# Refining a Helical Minibinder Against a DUF6876 Domain

The target is a DUF6876 domain-containing protein from Pseudomonadota, and the binder is a 64-residue minibinder. Every structure here is a model's prediction, and every effect rests on how that model scored the interface, not on a measurement.

Target sequence: MNEMINNATPTVQSVSCIPARMTSNELSSSLAQCRGSELWYRHNINRAMLYTDGVKYFADEAGGQGAYWFIDLIAVKYFSLLHKSAFLHIKLNVSHDNKASISIDDGNDNVLAAAKIKFTDVQKGEWRFYLTDNTLLLPSEY

Starting design, the first current lead: NIKFASKGAQEFFIRKLRRLIQINEDMLEDVEAKGKLSGDDKAEERELKRLIRMLRRLLRAAEQ

In silico complex, binder last:
């Protein structure tokens, strides 16, 4: 009976100890199967940014309560990097201690921004994204 | 004023904003803890302060 209320997304919160819905390998495998997108979703804080079915899947399913914080951070803080490069490669690296780093480069190893994240329950590993044509997408959807 | 489809949608949006604000406040704390700031650090500090102010205004609007 411990259903979460999270905009009708099926899981999360209350609070409490909400386990991750899948392993790192399961999440990685699911993302790799996203080969294109049927719908594009408009970001609700920065309406200039769209994101794909695969990115939405990551935002809904990563960690125990989703990873919309990451999509939001890209939309709000890093979207303007498109003025410096028409193509952005974004990496979220999650370490064993639930800390993470974000690295954004131009696709040619020229780092444009980096940040440290104090805590995340996103599964450990390297999670990669592209931002181009005002659209955040997975490499498998490119 | 921001209109929400439901109270649940409002609460979710507010939680997202609060987490986003906290993430940017942590970044700002890291920059301000440095004893010496480069020109890039000073620019980052200014951008973080501006972004946090904007996000806090948005949060207040969402809470109305």
């Amino acid at each position: 009976m411990n259903e979460m209320i999270n905009n009708a997304t099926p899981t999360v919160q209350s609070v409490s100890c909400i386990p991750a819905r899948m392993t790192s390998n399961e999440l990685s495998s699911s993302l790799a199967q996203c080969r294109g997108s049927e719908l594009w979703y408009r970001h609700n804080i920065n309406r200039a940014m769209l994101y794909t079915d695969g990115v939405k899947y990551f935002a809904d399913e990563a960690g125990g309560q989703g990873a919309y914080w990451f999509i939001d951070l890209i939309a709000v803080k890093y979207f303007s990097l498109l003025h410096k490069s028409a193509f952005l490669h974004i990496k979220l690296n999650v370490s064993h201690d639930n800390k993470a780093s974000i690295s954004i480069d131009d696709g040619n190893d020229n780092v444009l921004a980096a940040a440290k994240i104090k805590f995340t329950d996103v599964q450990k590993g390297e999670w990669r994204f592209y931002l181009t044509d005002n659209t955040l997408l997975l490499p498998s959807e490119y | 004023n921001i209109k929400f489809a439901s109270k649940g949608a409002q609460e979710f949006f507010i939680r997202k904003l609060r987490r986003l604000i906290q993430i940017n406040e942590d970044m700002l704390e890291d920059v301000e803890a440095k004893g010496k700031l480069s020109g890039d650090d000073k620019a980052e500090e200014r951008e973080l302060k501006r972004l946090i102010r904007m996000l806090r205004r948005l949060l207040r609007a969402a809470e109305q």

## Two binder helices against the target's helical face

Trial 1 paired two swaps in the binder, F13K on helix 1 and L51H on helix 2. Together they were predicted to be severely damaging, so the starting design remained the current lead. In that design, F13 rested against target residues N44 and I45, while L51 covered target V76 and the chain of target K77. The model found no reliable placement for the variant, so its new contacts cannot be read. A likely reason is that both swaps put polar or charged groups where nonpolar ones had met I45 and V76, but the pair does not show which mattered more.

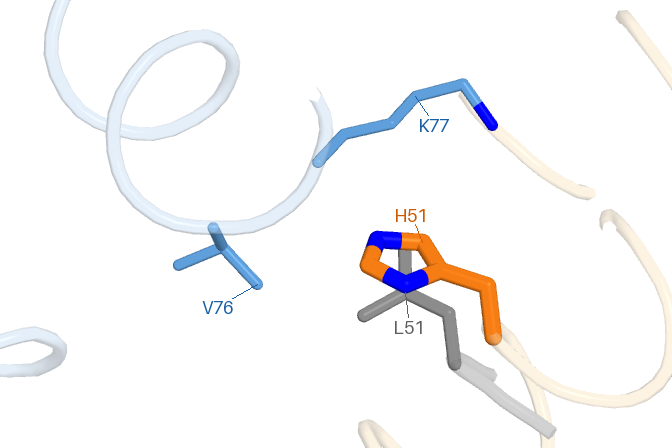
Close-up of L51H near target residues V76 and K77, with the old side chain in gray, the new one in orange and the target in blue. Here and below, any dashes link polar atoms that lie close in one sampled model; the description keeps to bonds found in a majority of the models.

Trial 2 joined K16D and L17Y, neighbors on helix 1. The calculation strongly disfavored the pair, and the lead did not change. K16 had hydrogen-bonded to target N44, lain against target Y68 and formed a salt bridge with target D72; L17 had only grazed target I45. No dependable pose emerged for the variant. Aspartate reverses the charge at position 16, which would probably set it against the negative D72. The part played by L17Y remains unknown.

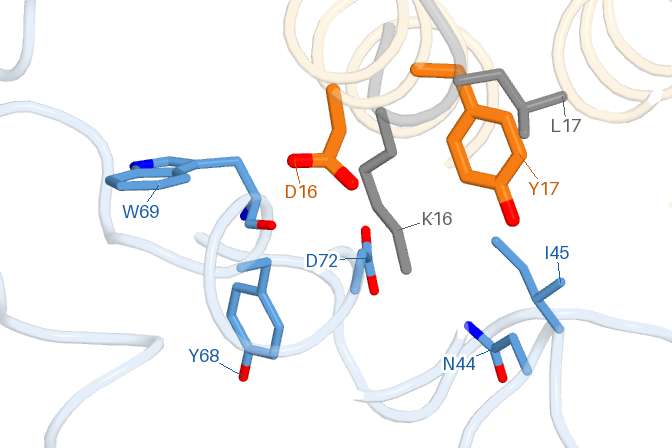
Close-up of K16D and L17Y, with target residues N44, I45, Y68, W69 and D72.

Trial 3 brought together A9S and L20F, both on helix 1. The combination ranked far worse than the current lead and was set aside. A9 had made a hydrogen bond to target N7 through its backbone, which serine also possesses. L20 had nestled against target D72, L73 and V76. Phenylalanine is nonpolar like leucine but larger, so crowding there is a plausible cause. With the variant's placement uncertain and two swaps made at once, that is only a suggestion.

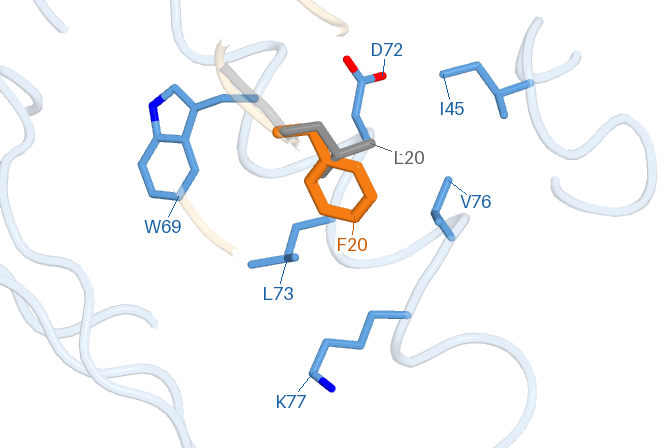
Close-up of L20F, the variant laid onto the earlier design's pose, with target residues I45, W69, D72, L73, V76 and K77.

Trial 4 used L20F again, this time with M54L on helix 2. It too was predicted to weaken binding greatly, and the starting design stayed in the lead. M54 had made only slight contact with target V76, and leucine is also nonpolar, so that swap looks the milder of the two on chemistry. Added bulk at position 20 is again the likelier problem. Still, L20F had not been tested alone, and the model gave no trustworthy pose to inspect.

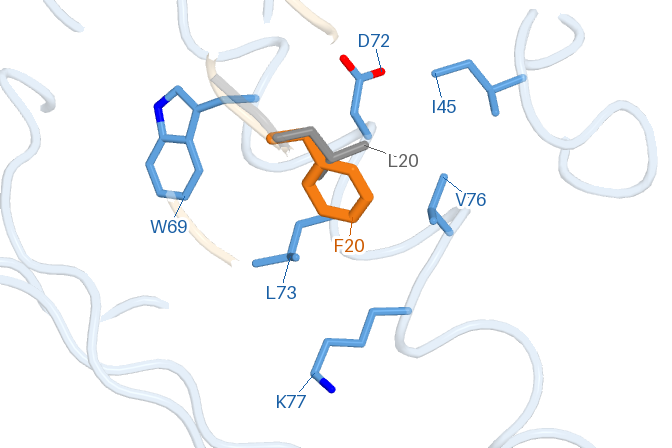
Close-up of L20F, the variant laid onto the earlier design's pose, with target residues I45, W69, D72, L73, V76 and K77.

## Helix 1 from N44 to F119

Trial 5 coupled I23L on helix 1 with L58F on helix 2. The pair ranked worse than the lead, a plain loss but not a collapse, and was not kept. I23 had touched target W69 and L73; L23 kept W69 but exchanged L73 for target I117. F58 still covered target I45, as L58 had. The binder also shifted, costing F12 its contacts with target N7 and Y68, and R19 its hydrogen bond to the backbone of target F119. Those losses probably explain the poorer rank, though neither swap can be singled out.

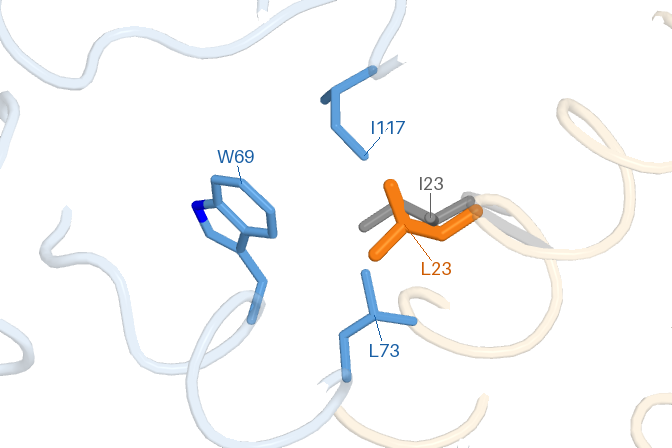
Close-up of I23L, with target residues W69, L73 and I117.

Trial 6 combined K16G and R19L on helix 1. This pair was predicted to be highly damaging, leaving the lead as it was. K16 had supplied the links to target N44, Y68 and D72. R19 had lain along target W69 and hydrogen-bonded to the backbone of target F119. Glycine has no side chain to reach with, and leucine cannot hydrogen-bond through its own, so the loss of polar contacts is a reasonable inference. The model's uncertain placement prevents a direct check.

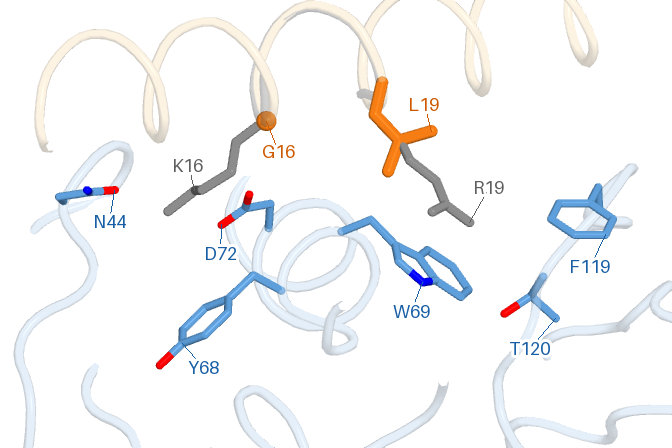
Close-up of K16G and R19L, the variant laid onto the earlier design's pose, with target residues N44, Y68, W69, D72, F119 and T120.

Trial 7 changed adjacent helix 1 residues with R19K and L20K. The calculation put the pair level with the current lead, which was retained. Yet neither new lysine held a steady contact with the target, and the binder sat in a different pose. The old contacts of R19 with W69 and F119, and of L20 with D72, L73 and V76, were therefore gone. The contacts do not explain the even result, and because the pose differed, it says little about what lysine would do in the original arrangement.

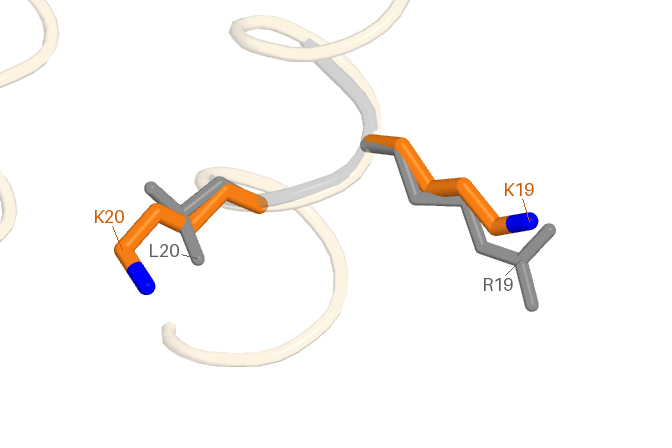
Close-up of L20K and R19K, the old binder laid onto the new pose, with no target residue close enough to be drawn.

## The charged contacts at K77 and D72

Trial 8 made a single swap, E44Q on helix 2. It was predicted to weaken binding, and the lead stood. E44 had formed a salt bridge with target K77. Glutamine is similar in size but neutral, so it cannot replace that pairing of opposite charges, which probably accounts for the loss. The model did not settle on a reliable pose, so what Q44 touched is unclear.

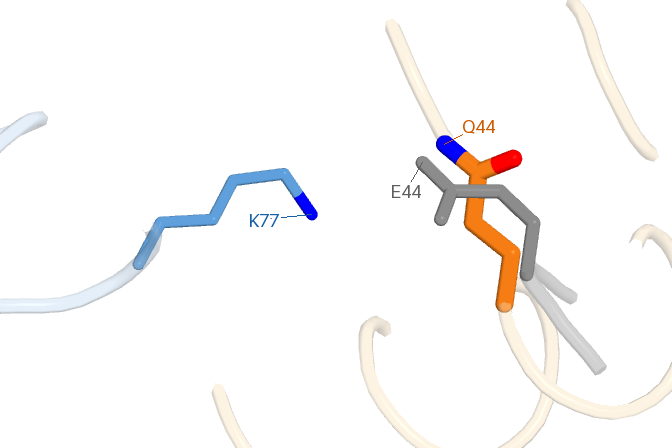
Close-up of E44Q beside target residue K77.

Trial 9 placed K16H on helix 1 together with L58D on helix 2. The pair fell far behind the current lead and was dropped. K16 had engaged target N44, Y68 and D72, while L58 had covered target I45. Aspartate brings a negative charge to a spot where a nonpolar side chain had met nonpolar I45, a probable source of trouble. Histidine may have contributed as well, but no confident structure or single swap separates them.

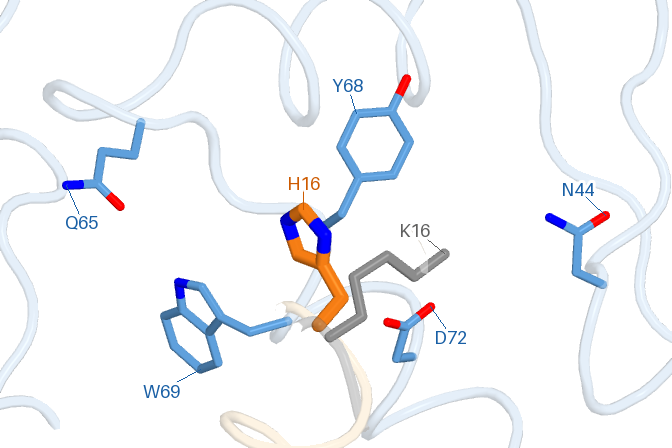
Close-up of K16H, with target residues N44, Q65, Y68, W69 and D72.

Trial 10 paired K16R with D26E, both on helix 1. It was predicted to strengthen binding by a large margin, and the double variant became the current lead. R16 kept every kind of contact K16 had made: the hydrogen bond to target N44, the packing against Y68 and the salt bridge with D72. E26 stayed against target K118, as D26 had. Both swaps preserve charge, which suits these oppositely charged target residues. That explains why the contacts survived, but not the size of the gain, especially as F12 lost its touch on target N7. The credit belongs to the pair.

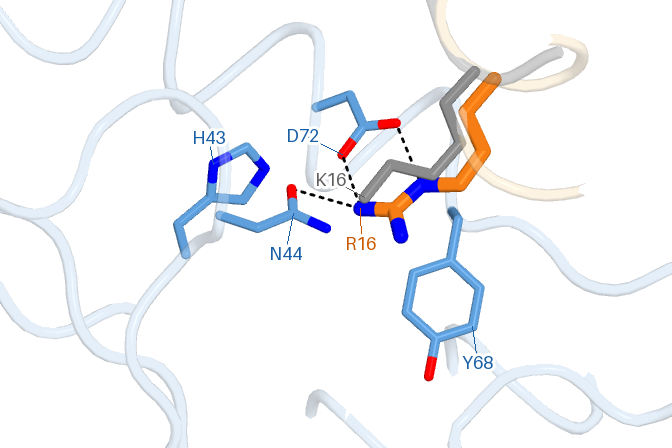
Close-up of K16R, with target residues H43, N44, Y68 and D72.

## Helix 1 beside the A115–I117 strand

Trial 11 combined F12M and M27W on helix 1. The new pair ranked worse, and the lead from trial 10 was kept. M12 still lay against target Y68. W27 held M27's contacts with target L73, K77 and A115, added I117 and hydrogen-bonded to the backbone of target K116. Elsewhere, R16 lost its hydrogen bond to target N44. That loss may have outweighed the gains, but this trial alone cannot divide the effect between the swaps.

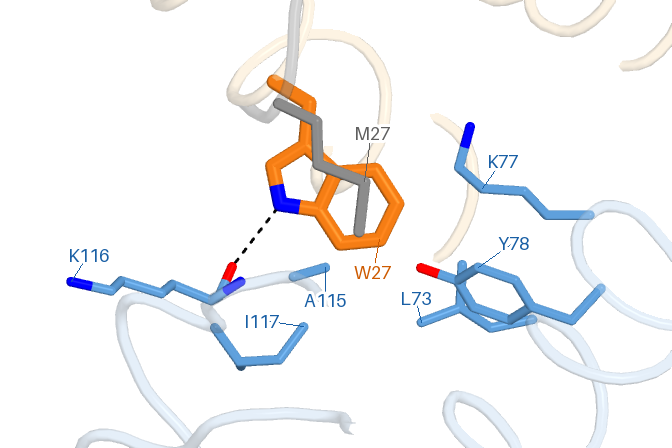
Close-up of M27W, with target residues L73, K77, Y78, A115, K116 and I117.

Trial 12 tested M27W by itself. It was predicted to be tolerated, with no real change in rank, so the lead was not replaced. W27 again met target L73, K77 and A115 and hydrogen-bonded to the backbone of K116, though the binder's pose shifted. Both residues offer a large nonpolar surface, which may be why the exchange was neutral. Set beside trial 11, the result suggests that adding F12M caused the earlier drop, at least in that pairing.

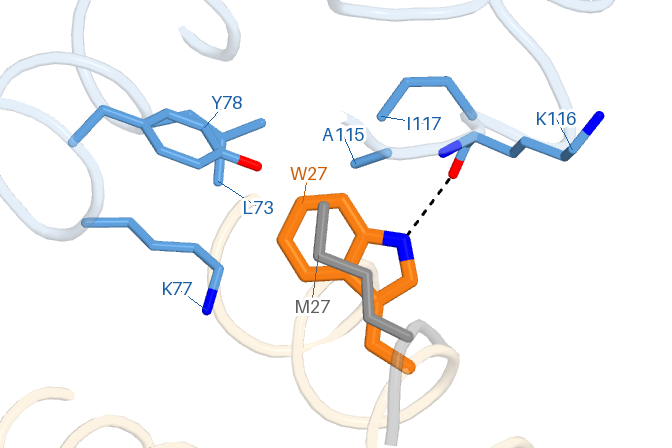
Close-up of M27W alone, with target residues L73, K77, Y78, A115, K116 and I117.

## Positions 24 and 16 on helix 1

Trial 13 made one swap, N24F. The calculation favored it clearly, and it joined K16R and D26E in the current lead. N24 had only brushed target L73 and K77, whereas F24 lay firmly against L73, V76 and K77. A nonpolar aromatic ring probably suits L73 and V76 better than a polar amide. The pose also shifted: F4 and F13 gained target I5, and R16 gained a hydrogen bond to target N7. In exchange, I23 lost L73, M27 lost A115 and L51 lost V76.

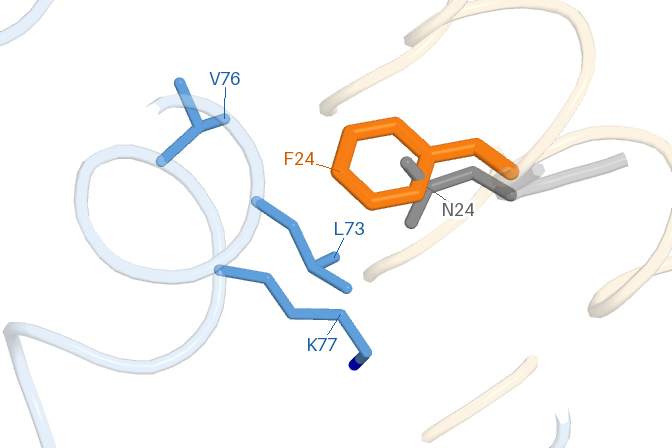
Close-up of N24F, with target residues L73, V76 and K77.

Trial 14 tried R16S alone. It was predicted to be damaging, to a moderate degree, and was not adopted. R16 had hydrogen-bonded to target N7 and N44, rested on Y68 and paired with D72; S16 kept no more than a faint contact with D72. Serine is short and uncharged, so it probably cannot replace either the reach or the salt bridge of arginine.

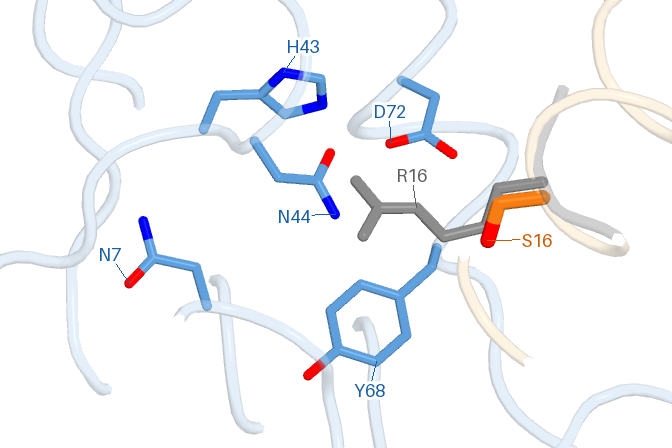
Close-up of R16S, with target residues N7, H43, N44, Y68 and D72.

## The target's N-terminal loop

Trial 15 changed F12D on helix 1. The swap ranked about even with the current lead, which was left in place. F12 had covered target N7, A8, P10 and Y68, but D12 held no steady contact, and R16 lost its hydrogen bonds to N7 and N44. A clear penalty might have been expected from those losses. The contacts do not explain why none was predicted.

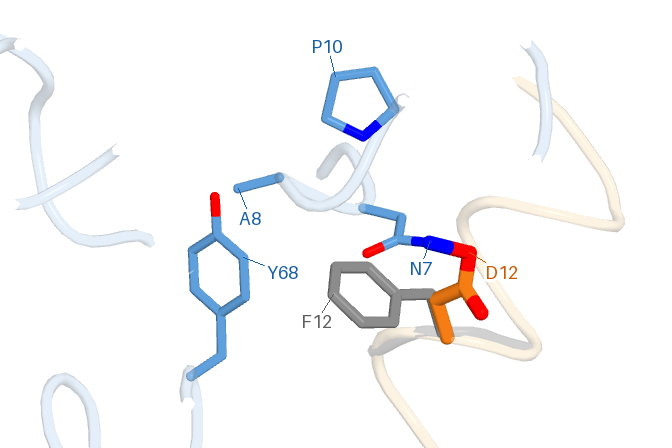
Close-up of F12D, with target residues N7, A8, P10 and Y68.

Trial 16 introduced K3P in the binder's opening loop. The change was predicted to be neutral, and the lead was again unchanged. K3 had only skimmed target E3 and I5, and P3 made no lasting contact. With so little held at the start, there was probably little to lose, even though R16 gave up its hydrogen bond to target N7.

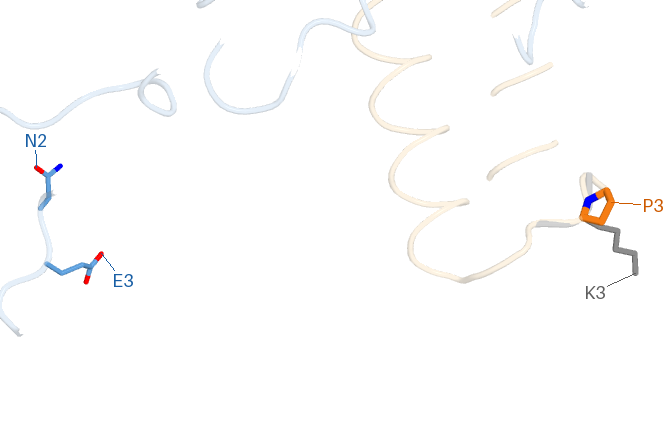
Close-up of K3P, with target residues N2 and E3.

The best design overall was therefore the lead from trial 13, which carries K16R, D26E and N24F and was predicted to be far better than the start.

Final design: NIKFASKGAQEFFIRRLRRLIQIFEEMLEDVEAKGKLSGDDKAEERELKRLIRMLRRLLRAAEQ

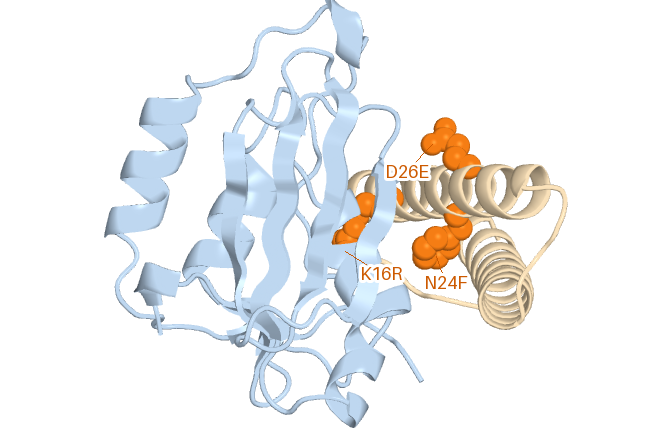
The whole final complex, with the target in pale blue, the binder in pale orange and the side chains that differ from the start shown as orange spheres.

## What this target wants from a binder

The predictions favor a binder whose helix 1 offers both charge and nonpolar surface. At position 16, they favor a long, positive side chain that can reach target N44, Y68 and D72. R16S, tested alone, supports this, and the pairs containing aspartate, glycine or histidine agree without proving it. Arginine arrived alongside D26E, so its advantage over lysine is not isolated.

Position 24 has the clearest nonpolar lesson: phenylalanine against target L73, V76 and K77 was favored on its own. At position 20, leucine fits the same region, and phenylalanine is best avoided there, though it failed only in pairs. Position 27 accepts either methionine or tryptophan.

On helix 2, a negative side chain at position 44 suits the positive target K77, and neutral glutamine was disfavored. Nonpolar residues at 51 and 58 look sensible beside target K77 and I45, but their polar replacements were tested only in company. A negative residue at 26 likewise suits target K118, with the choice between aspartate and glutamate unsettled.

Position 12 calls for caution. Methionine appeared costly beside M27W, yet aspartate alone was neutral, so its broad contact with the target is no proof of importance. Position 3 seems free to vary. Above all, the predictions favor keeping the charge pairs with D72 and K77 and adding nonpolar surface where L73 and V76 can meet it.